Engineer: The target is a phosphopantetheine-binding protein from Actinomycetes: MADDSSQVSSDGELADRVARIWRDVLNAHDRSAQATFFDLGGQSIAAVRIAGRVEDELGIQVDVGMLFEDSDLDGFTRHVRAMAGQSDAPAAGA

The starting antibody Fv, with each chain numbered sequentially: VH: QVQLVQSGAEVKKPGASVKVSCKAFGYIFSDYSMHWVRQAPGQGLEWVGWIVAYNGSTRYAQKFQGRVTMTRDTSISTAYMELSRLRSDDTAVYYCARFVLTLSKSQASWGQGTMVTVSS VL: DIQMTQSPSSVSASVGDRVTIACQASQYLDAYLNWYQQRPGKAPQLLIYKASTLQSGVPSRFSGSGSGTDFTLTINSLQPEDFATYYCQQLLGGSVTFGGGTKLEIK

The two are predicted to dock like this:
């Protein structure tokens, strides 16, 4: 119960923090959540800045290239969650 | 250990199609994209495109638009690349590859390559 | 798309020589450029990432430098196993782009 509640709370907090970073870097506070990275004028420097803030503020290493592949905030948030799950497990063979 | 295992060599005539498979081992297939890269004999590496495993979204290099289709079957951790209307200059080794670039580290895993020969 | 211009296209050199290979990107990459080594008949292998960080197991005679758009791979004191083809690669442009390659041949 507490572990499940904690994970749900962490997922919600994670999503809110990712959204804040995304909107700050892309200057997207007034834009739809469905607007894509490219719709928002995203480019290589912005991708590096988003990934850097995610790493610095959340401790999660993300694939910078995925910002171009999932293309909207929800897609990027899914990637950050997947990488957070891998951070919790010991690295196999690495 | 990440491992990508590709289907065997193909010989095709001009105008035909070829479909190459790439089975992934050693990671959560749906969490990453699969890239395809080709190399003609004696030539450099040429990116063909990527597919996002979890939703099937694709991006293709402009040169291949309209001739390439990438798909995947997440239930068997397998990606596919199909190239149609083959020409002799499509003769190449076709690699699948997983590229991961974080700000601190990079990883690259390559399949063994699939030779596709297009001859009349 | 980000274009990658690699030079020279080939180099003839002797064991013990120092070789420098250049790569220029059409857009700013910060330090996010990789170098690959490819032996004949083999898949490429990651050599250097983030412009200057050696992949595990890569000998210290390899070094990389640069940031932004201009990058260099240097091989000091060439060994027989270093005669291969080298590629730069970027992953930041929503696509993947390789340089045209530099074939390093024994003189």
């Amino acid at each position: 119960m507490a572990d499940d509640s904690s994970q749900v709370s962490s997922d919600g907090e994670l999503a809110d923090r990712v959204a804040r970073i995304w909107r700050d870097v892309l200057n997207a506070h007034d834009r739809s959540a469905q607007a894509t990275f490219f719709d928002l004028g995203g480019q290589s420097i912005a991708a590096v800045r988003i990934a850097g803030r995610v790493e610095d503020e959340l401790g999660i290493q993300v694939d910078v290239g995925m910002l171009f592949e999932d293309s909207d905030l929800d897609g990027f948030t899914r990637h950050v969650r997947a990488m957070a799950g891998q951070s919790d497990a010991p690295a196999a063979g690495a | 250990q990440v491992q990508l295992v590709q289907s065997g060599a193909e010989v095709k005539k001009p105008g035909a199609s070829v479909k190459v498979s790439c089975k992934a081992f050693g990671y959560i297939f749906s969490d990453y994209s699969m890239h395809w890269v080709r190399q003609a004999p004696g030539q450099g590496l040429e990116w063909v495109g990527w597919i996002v495993a979890y939703n099937g979204s694709t991006r293709y290099a402009q040169k291949f638009q309209g001739r390439v289709t990438m798909t995947r079957d997440t239930s068997i951790s397998t990606a596919y690349m199909e190239l149609s209307r083959l020409r002799s200059d499509d003769t190449a080794v076709y690699y699948c590859a997983r590229f991961v670039l974080t700000l601190s580290k990079s990883q690259a895993s390559w399949g063994q390559g699939t030779m596709v020969t297009v001859s009349s | 798309d980000i274009q990658m211009t690699q030079s020279p296209s080939s180099v003839s050199a002797s064991v013990g020589d120092r070789v420098t290979i250049a790569c220029q990107a059409s857009q700013y990459l910060d330090a996010y450029l990789n170098w690959y080594q490819q032996r004949p008949g083999k898949a490429p292998q990651l050599l250097i990432y983030k412009a200057s960080t050696l992949q595990s197991g890569v000998p210290s005679r390899f070094s990389g430098s640069g940031s932004g758009t201009d990058f260099t791979l240097t091989i000091n004191s060439l060994q027989p196993e270093d005669f291969a083809t080298y590629y730069c690669q970027q992953l930041l442009g929503g696509s993947v782009t390789f340089g045209g390659g530099t074939k390093l041949e024994i003189k």

Analyst: All structures and binding outcomes here come from computation, with no experimental measurement behind them.

Engineer: What happens with phenylalanine in place of heavy-chain Tyr54 in CDR-H2, and tyrosine in place of light-chain Gly93 in CDR-L3?

Analyst: Computed binding goes down sharply. Tyr54 originally rests against target Arg78, and Gly93 grazes target Phe68. The variant has no reliable placement, so contacts cannot show whether the lost hydroxyl or the added bulk matters.

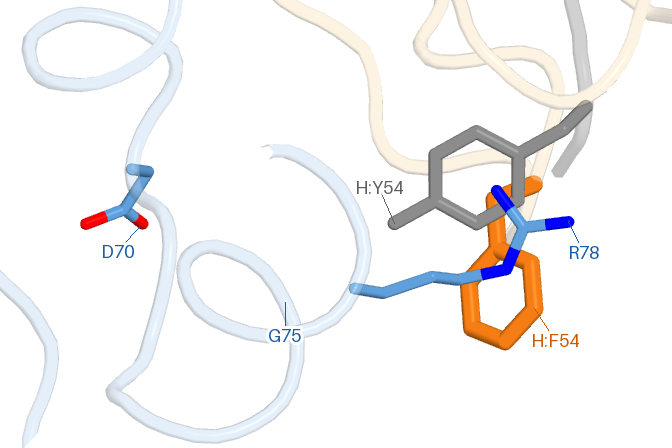
Phenylalanine (orange) in place of heavy-chain Tyr54 (gray), with target Asp70, Gly75 and Arg78 (blue). Each close-up shows one of several predicted models, with close polar atoms joined by dashes; the description keeps to bonds found in a majority of the models.

Engineer: And glycine in place of light-chain Leu91, with glutamate in place of Gly93 in the same loop?

Analyst: Predicted affinity decreases. Glu93 hydrogen-bonds to target Ser44, while position 91 trades a faint contact with target Gly65 for one with Phe68. Removing leucine may loosen the loop, but neither mutation is isolated.

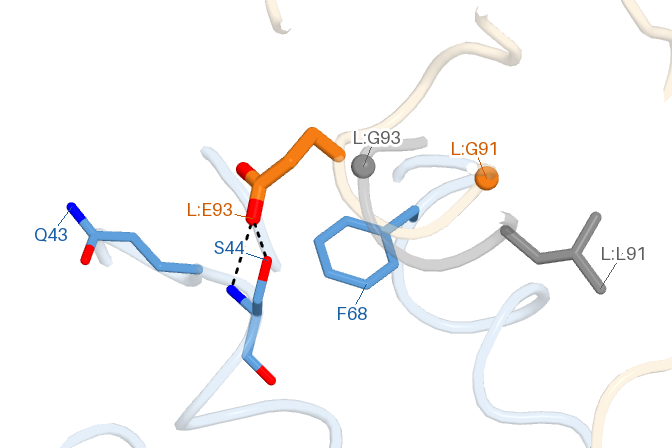
Light-chain Gly91 and Glu93 replacing leucine and glycine, with target Gln43, Ser44 and Phe68.

Engineer: What about alanine in place of heavy-chain Tyr54, and leucine in place of light-chain Tyr28 in CDR-L1?

Analyst: That variant is inferior by the score. Ala54 hardly reaches target Arg78, Leu28 loses the tyrosine's contact with target Ile45, and heavy-chain Leu103 leaves target Val64. Reduced packing is a plausible cause.

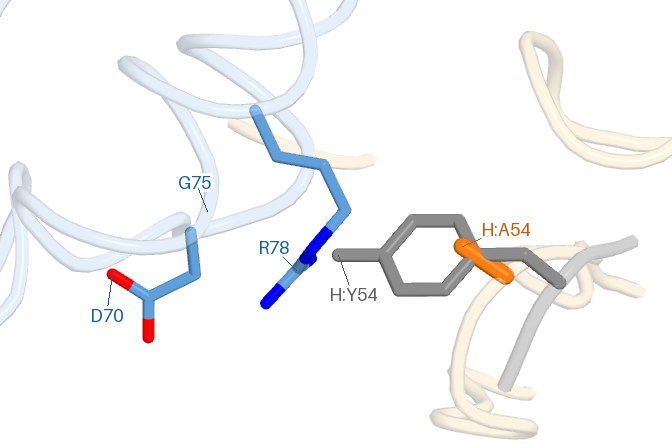
Alanine in place of heavy-chain Tyr54, with target Asp70, Gly75 and Arg78.

Engineer: Asparagine in place of heavy-chain Ser104 in CDR-H3, with tyrosine in place of light-chain Leu92?

Analyst: Computed binding holds about level. The pose shifts, and position 104 moves its hydrogen bond from target Gln61 to Glu55. Position 92 keeps target Ser44 but exchanges Val64 for Phe68. The start remains the running best.

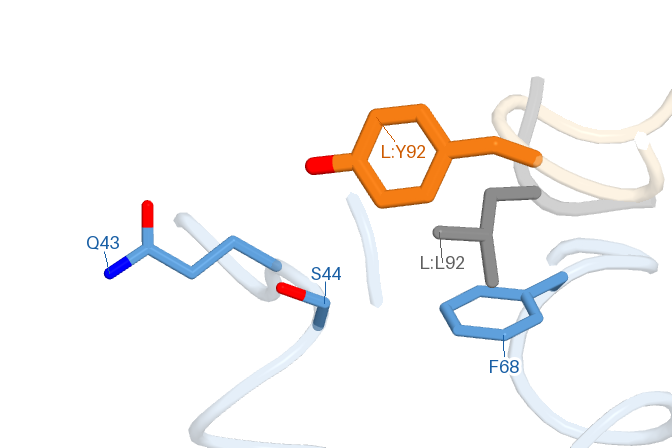
Tyrosine in place of light-chain Leu92, with target Gln43, Ser44 and Phe68, the old binder overlaid on the new pose.

Engineer: How does aspartate in place of heavy-chain Leu101, in CDR-H3, fare?

Analyst: It is predicted to bind far worse. Leu101 makes backbone hydrogen bonds with target Asp63 and Val64, whereas the variant cannot be placed with confidence. A charged side chain probably suits this closely paired stretch less well than a hydrophobic one.

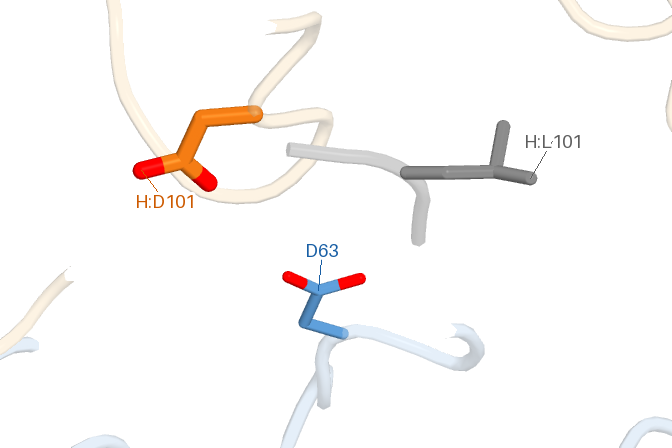
Aspartate in place of heavy-chain Leu101, overlaid on the earlier pose, with target Asp63.

Engineer: Serine in place of heavy-chain Tyr54, plus isoleucine in place of light-chain Leu92?

Analyst: Predicted affinity is essentially unchanged, so neither is kept. Ser54 loses target Arg78, and both Ile92 and heavy-chain Leu103 lose target Val64. New contacts may compensate: Ile92 adds a backbone hydrogen bond to target Ser44, and heavy-chain Ile28, Trp50 and Ser104 reach target Gln86, Phe68 and Glu55, respectively.

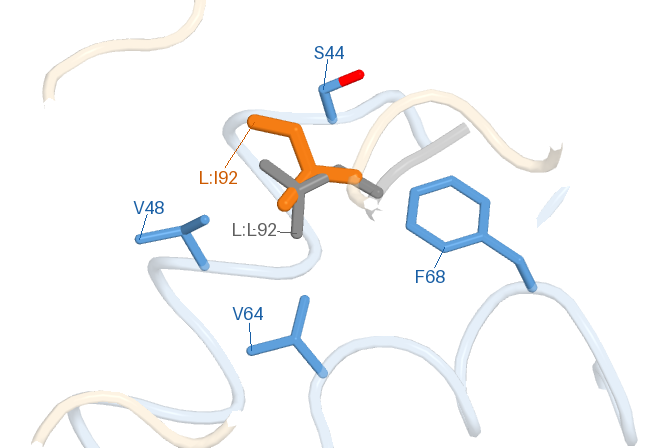
Isoleucine in place of light-chain Leu92, with target Ser44, Val48, Val64 and Phe68.

Engineer: What of histidine in place of heavy-chain Leu103, and glutamine in place of neighbouring Ser104?

Analyst: Computed binding goes down steeply, leaving no dependable pose. In the running best, Leu103 lies against target Val48, Ala51 and Val64, and Ser104 hydrogen-bonds to target Gln61. That nonpolar patch may disfavor polar histidine, though glutamine could contribute.

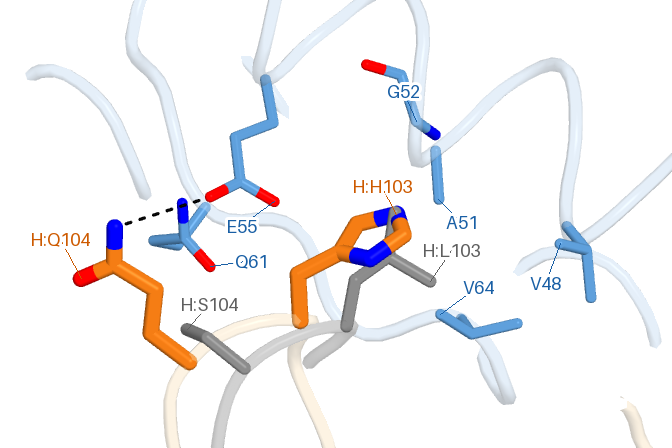
Heavy-chain His103 and Gln104 replacing leucine and serine, with target Val48, Ala51, Glu55, Gln61 and Val64.

Engineer: Tryptophan in place of heavy-chain Leu101, with histidine in place of light-chain Ser95?

Analyst: By the score it roughly ties the running best, which stays. Trp101 loses the bond to target Asp63, but keeps its backbone pairing with target Val64 and adds packing there, suggesting room for a large hydrophobic group. Neither residue at 95 makes lasting contact.

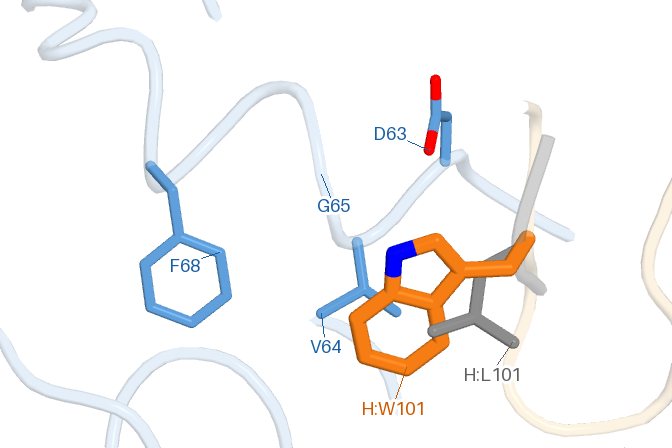
Tryptophan in place of heavy-chain Leu101, with target Asp63, Val64, Gly65 and Phe68.

Engineer: And glycine in place of heavy-chain Tyr32 in CDR-H1, with tyrosine in place of heavy-chain Arg59 in CDR-H2?

Analyst: Predicted affinity decreases greatly, and the pose becomes uncertain. Beforehand, Tyr32 lies against target Met83 and Gln86, hydrogen-bonding to the latter, while Arg59 has no stable partner. Losing the ring is a plausible cost, but the two effects are not separated.

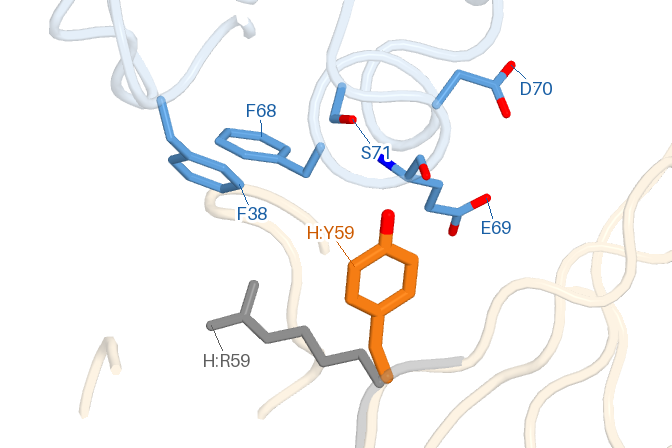
Tyrosine in place of heavy-chain Arg59, overlaid on the earlier pose, with target Phe38, Phe68 and Glu69.

Engineer: Lysine in place of heavy-chain Ser57, in CDR-H2?

Analyst: Computed binding goes up. Serine makes no persistent contact, whereas lysine hydrogen-bonds to the backbone of target Glu69. Its length probably supplies the reach, and its charge may suit this acidic region. This becomes the running best.

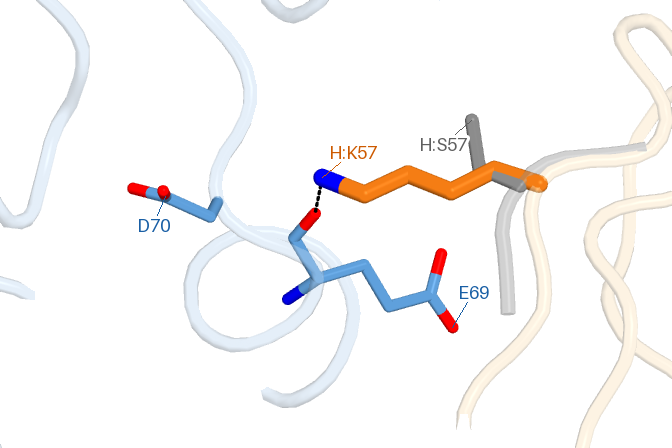
Lysine in place of heavy-chain Ser57, with target Glu69 and Asp70.

Engineer: What about threonine in place of heavy-chain Asp31, and lysine in place of heavy-chain Leu101?

Analyst: The variant is far inferior by the score. In the running best, Asp31 touches target Met83 from CDR-H1, and Leu101 bonds to target Asp63 and Val64. No trustworthy pose remains afterward. This fits position 101 disfavoring either charge, although threonine may share responsibility.

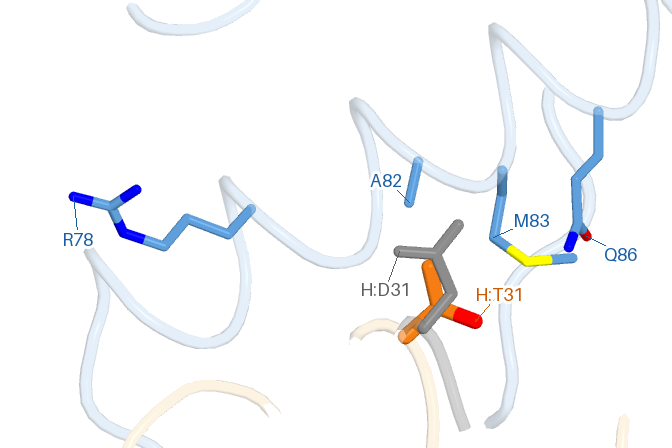
Threonine in place of heavy-chain Asp31, with target Arg78, Ala82, Met83 and Gln86.

Engineer: Lysine in place of heavy-chain Ser104, with glutamate in place of light-chain Gly94 in CDR-L3?

Analyst: Predicted affinity increases, and both carry forward. Lys104 gives up serine's hydrogen bond to target Gln61, lies along Gln61 and Glu55, and forms a salt bridge with Glu55. Position 94 goes from grazing target Phe68 to resting against Phe38. Heavy-chain Thr102 gains target Gln61, while heavy-chain Leu103 loses target Val64. Charge pairing and added packing may both help.

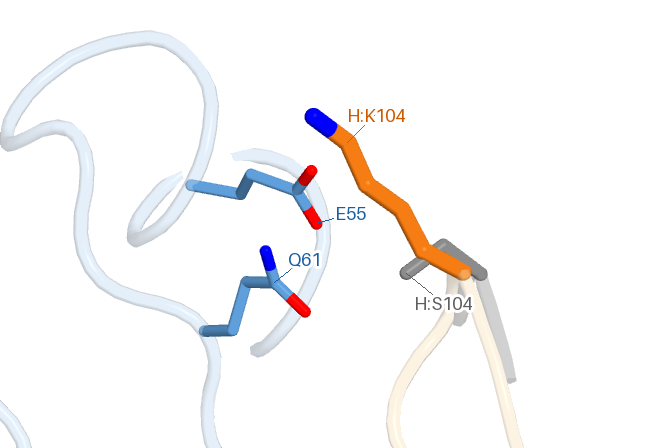
Lysine in place of heavy-chain Ser104, with target Glu55 and Gln61.

Engineer: Threonine in place of heavy-chain Ser30, in CDR-H1?

Analyst: Computed binding scarcely moves. Neither residue engages the target steadily, so the extra methyl group apparently has nothing to cover. Serine stays.

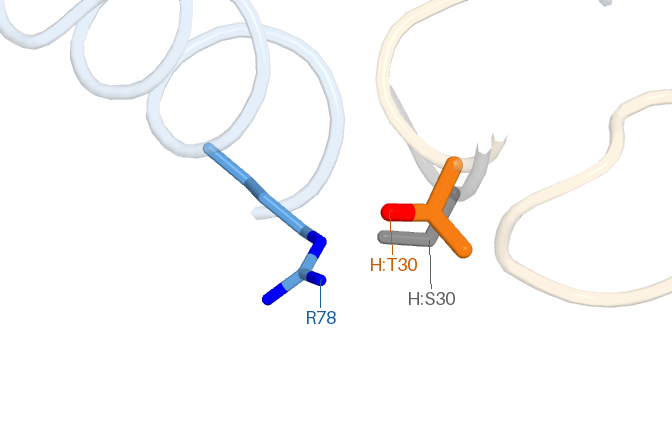
Threonine in place of heavy-chain Ser30, with target Arg78.

Engineer: Phenylalanine in place of light-chain Asp30 in CDR-L1, and proline in place of light-chain Glu94?

Analyst: This variant is predicted to bind better and becomes the running best. Asp30 has no consistent partner, but Phe30 covers target Ile45 and Val48. Pro94 keeps target Phe38 and adds Phe68, and heavy-chain Leu103 regains target Val64. Matching nonpolar surfaces probably helps, though the credit cannot be divided.

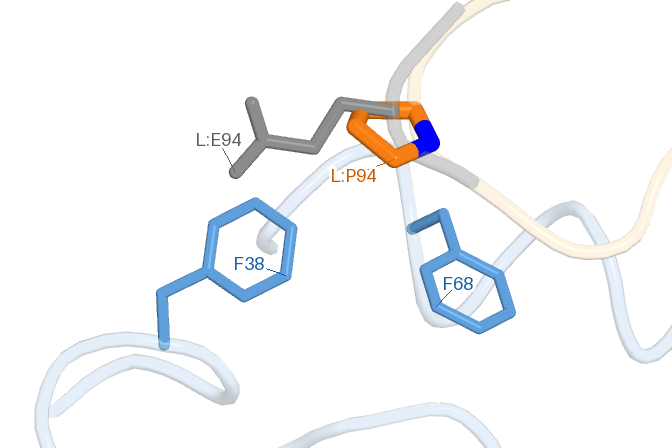
Proline in place of light-chain Glu94, with target Phe38 and Phe68.

Engineer: And serine in place of light-chain Gly93?

Analyst: Predicted affinity stays about the same. Serine, like glycine, only brushes target Phe68, and the mutation is not kept.

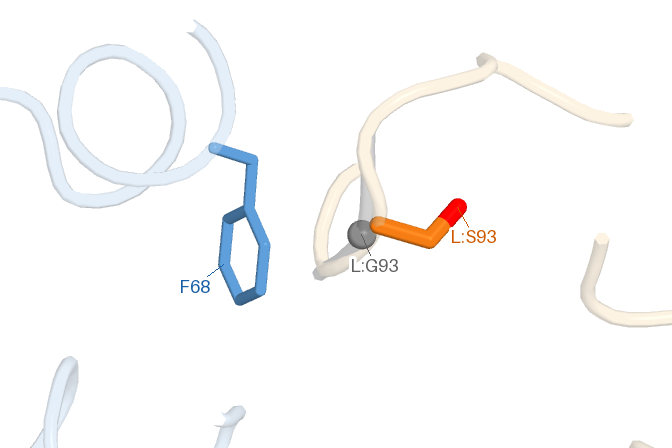
Serine in place of light-chain Gly93, with target Phe68.

Engineer: Which design ranks highest overall?

Analyst: The one with heavy-chain Lys57 and Lys104 and light-chain Phe30 and Pro94. It is far superior to the start by the score, with a confidently predicted interface: VH: QVQLVQSGAEVKKPGASVKVSCKAFGYIFSDYSMHWVRQAPGQGLEWVGWIVAYNGKTRYAQKFQGRVTMTRDTSISTAYMELSRLRSDDTAVYYCARFVLTLKKSQASWGQGTMVTVSS VL: DIQMTQSPSSVSASVGDRVTIACQASQYLFAYLNWYQQRPGKAPQLLIYKASTLQSGVPSRFSGSGSGTDFTLTINSLQPEDFATYYCQQLLGPSVTFGGGTKLEIK

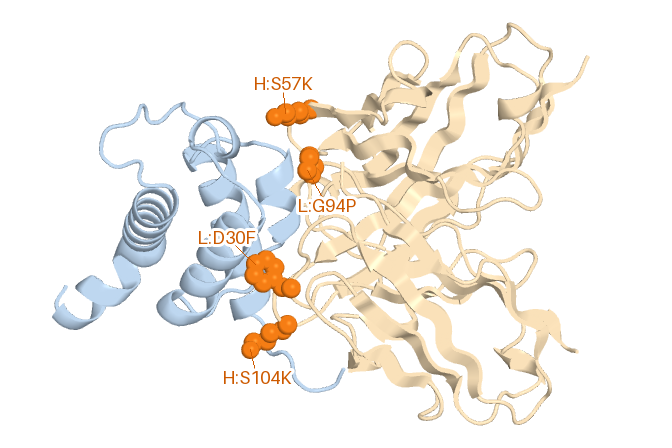
The final complex, with the target pale blue, the binder pale orange and side chains differing from the start as orange spheres.

Engineer: What does this target want from a binder?

Analyst: The predictions favor nonpolar cover for its hydrophobic surface: light-chain Phe30 on target Ile45 and Val48, light-chain Pro94 on target Phe38 and Phe68, and heavy-chain Leu103 on target Ala51 and Val64. They also favor long, positive side chains at heavy-chain 57 and 104, reaching the target's Glu69 and Asp70 backbone and Glu55, respectively. Heavy-chain 101 does best with a hydrophobic residue, its backbone paired with target Val64, while heavy-chain Tyr32 and Ser33 retain hydrogen bonds to target Gln86 and Glu69.

The clearest thing to avoid is charge at heavy-chain 101, especially aspartate. With evidence only from paired mutations, the predictions also caution against histidine at heavy-chain 103, glycine at heavy-chain 32 and large side chains at light-chain 93.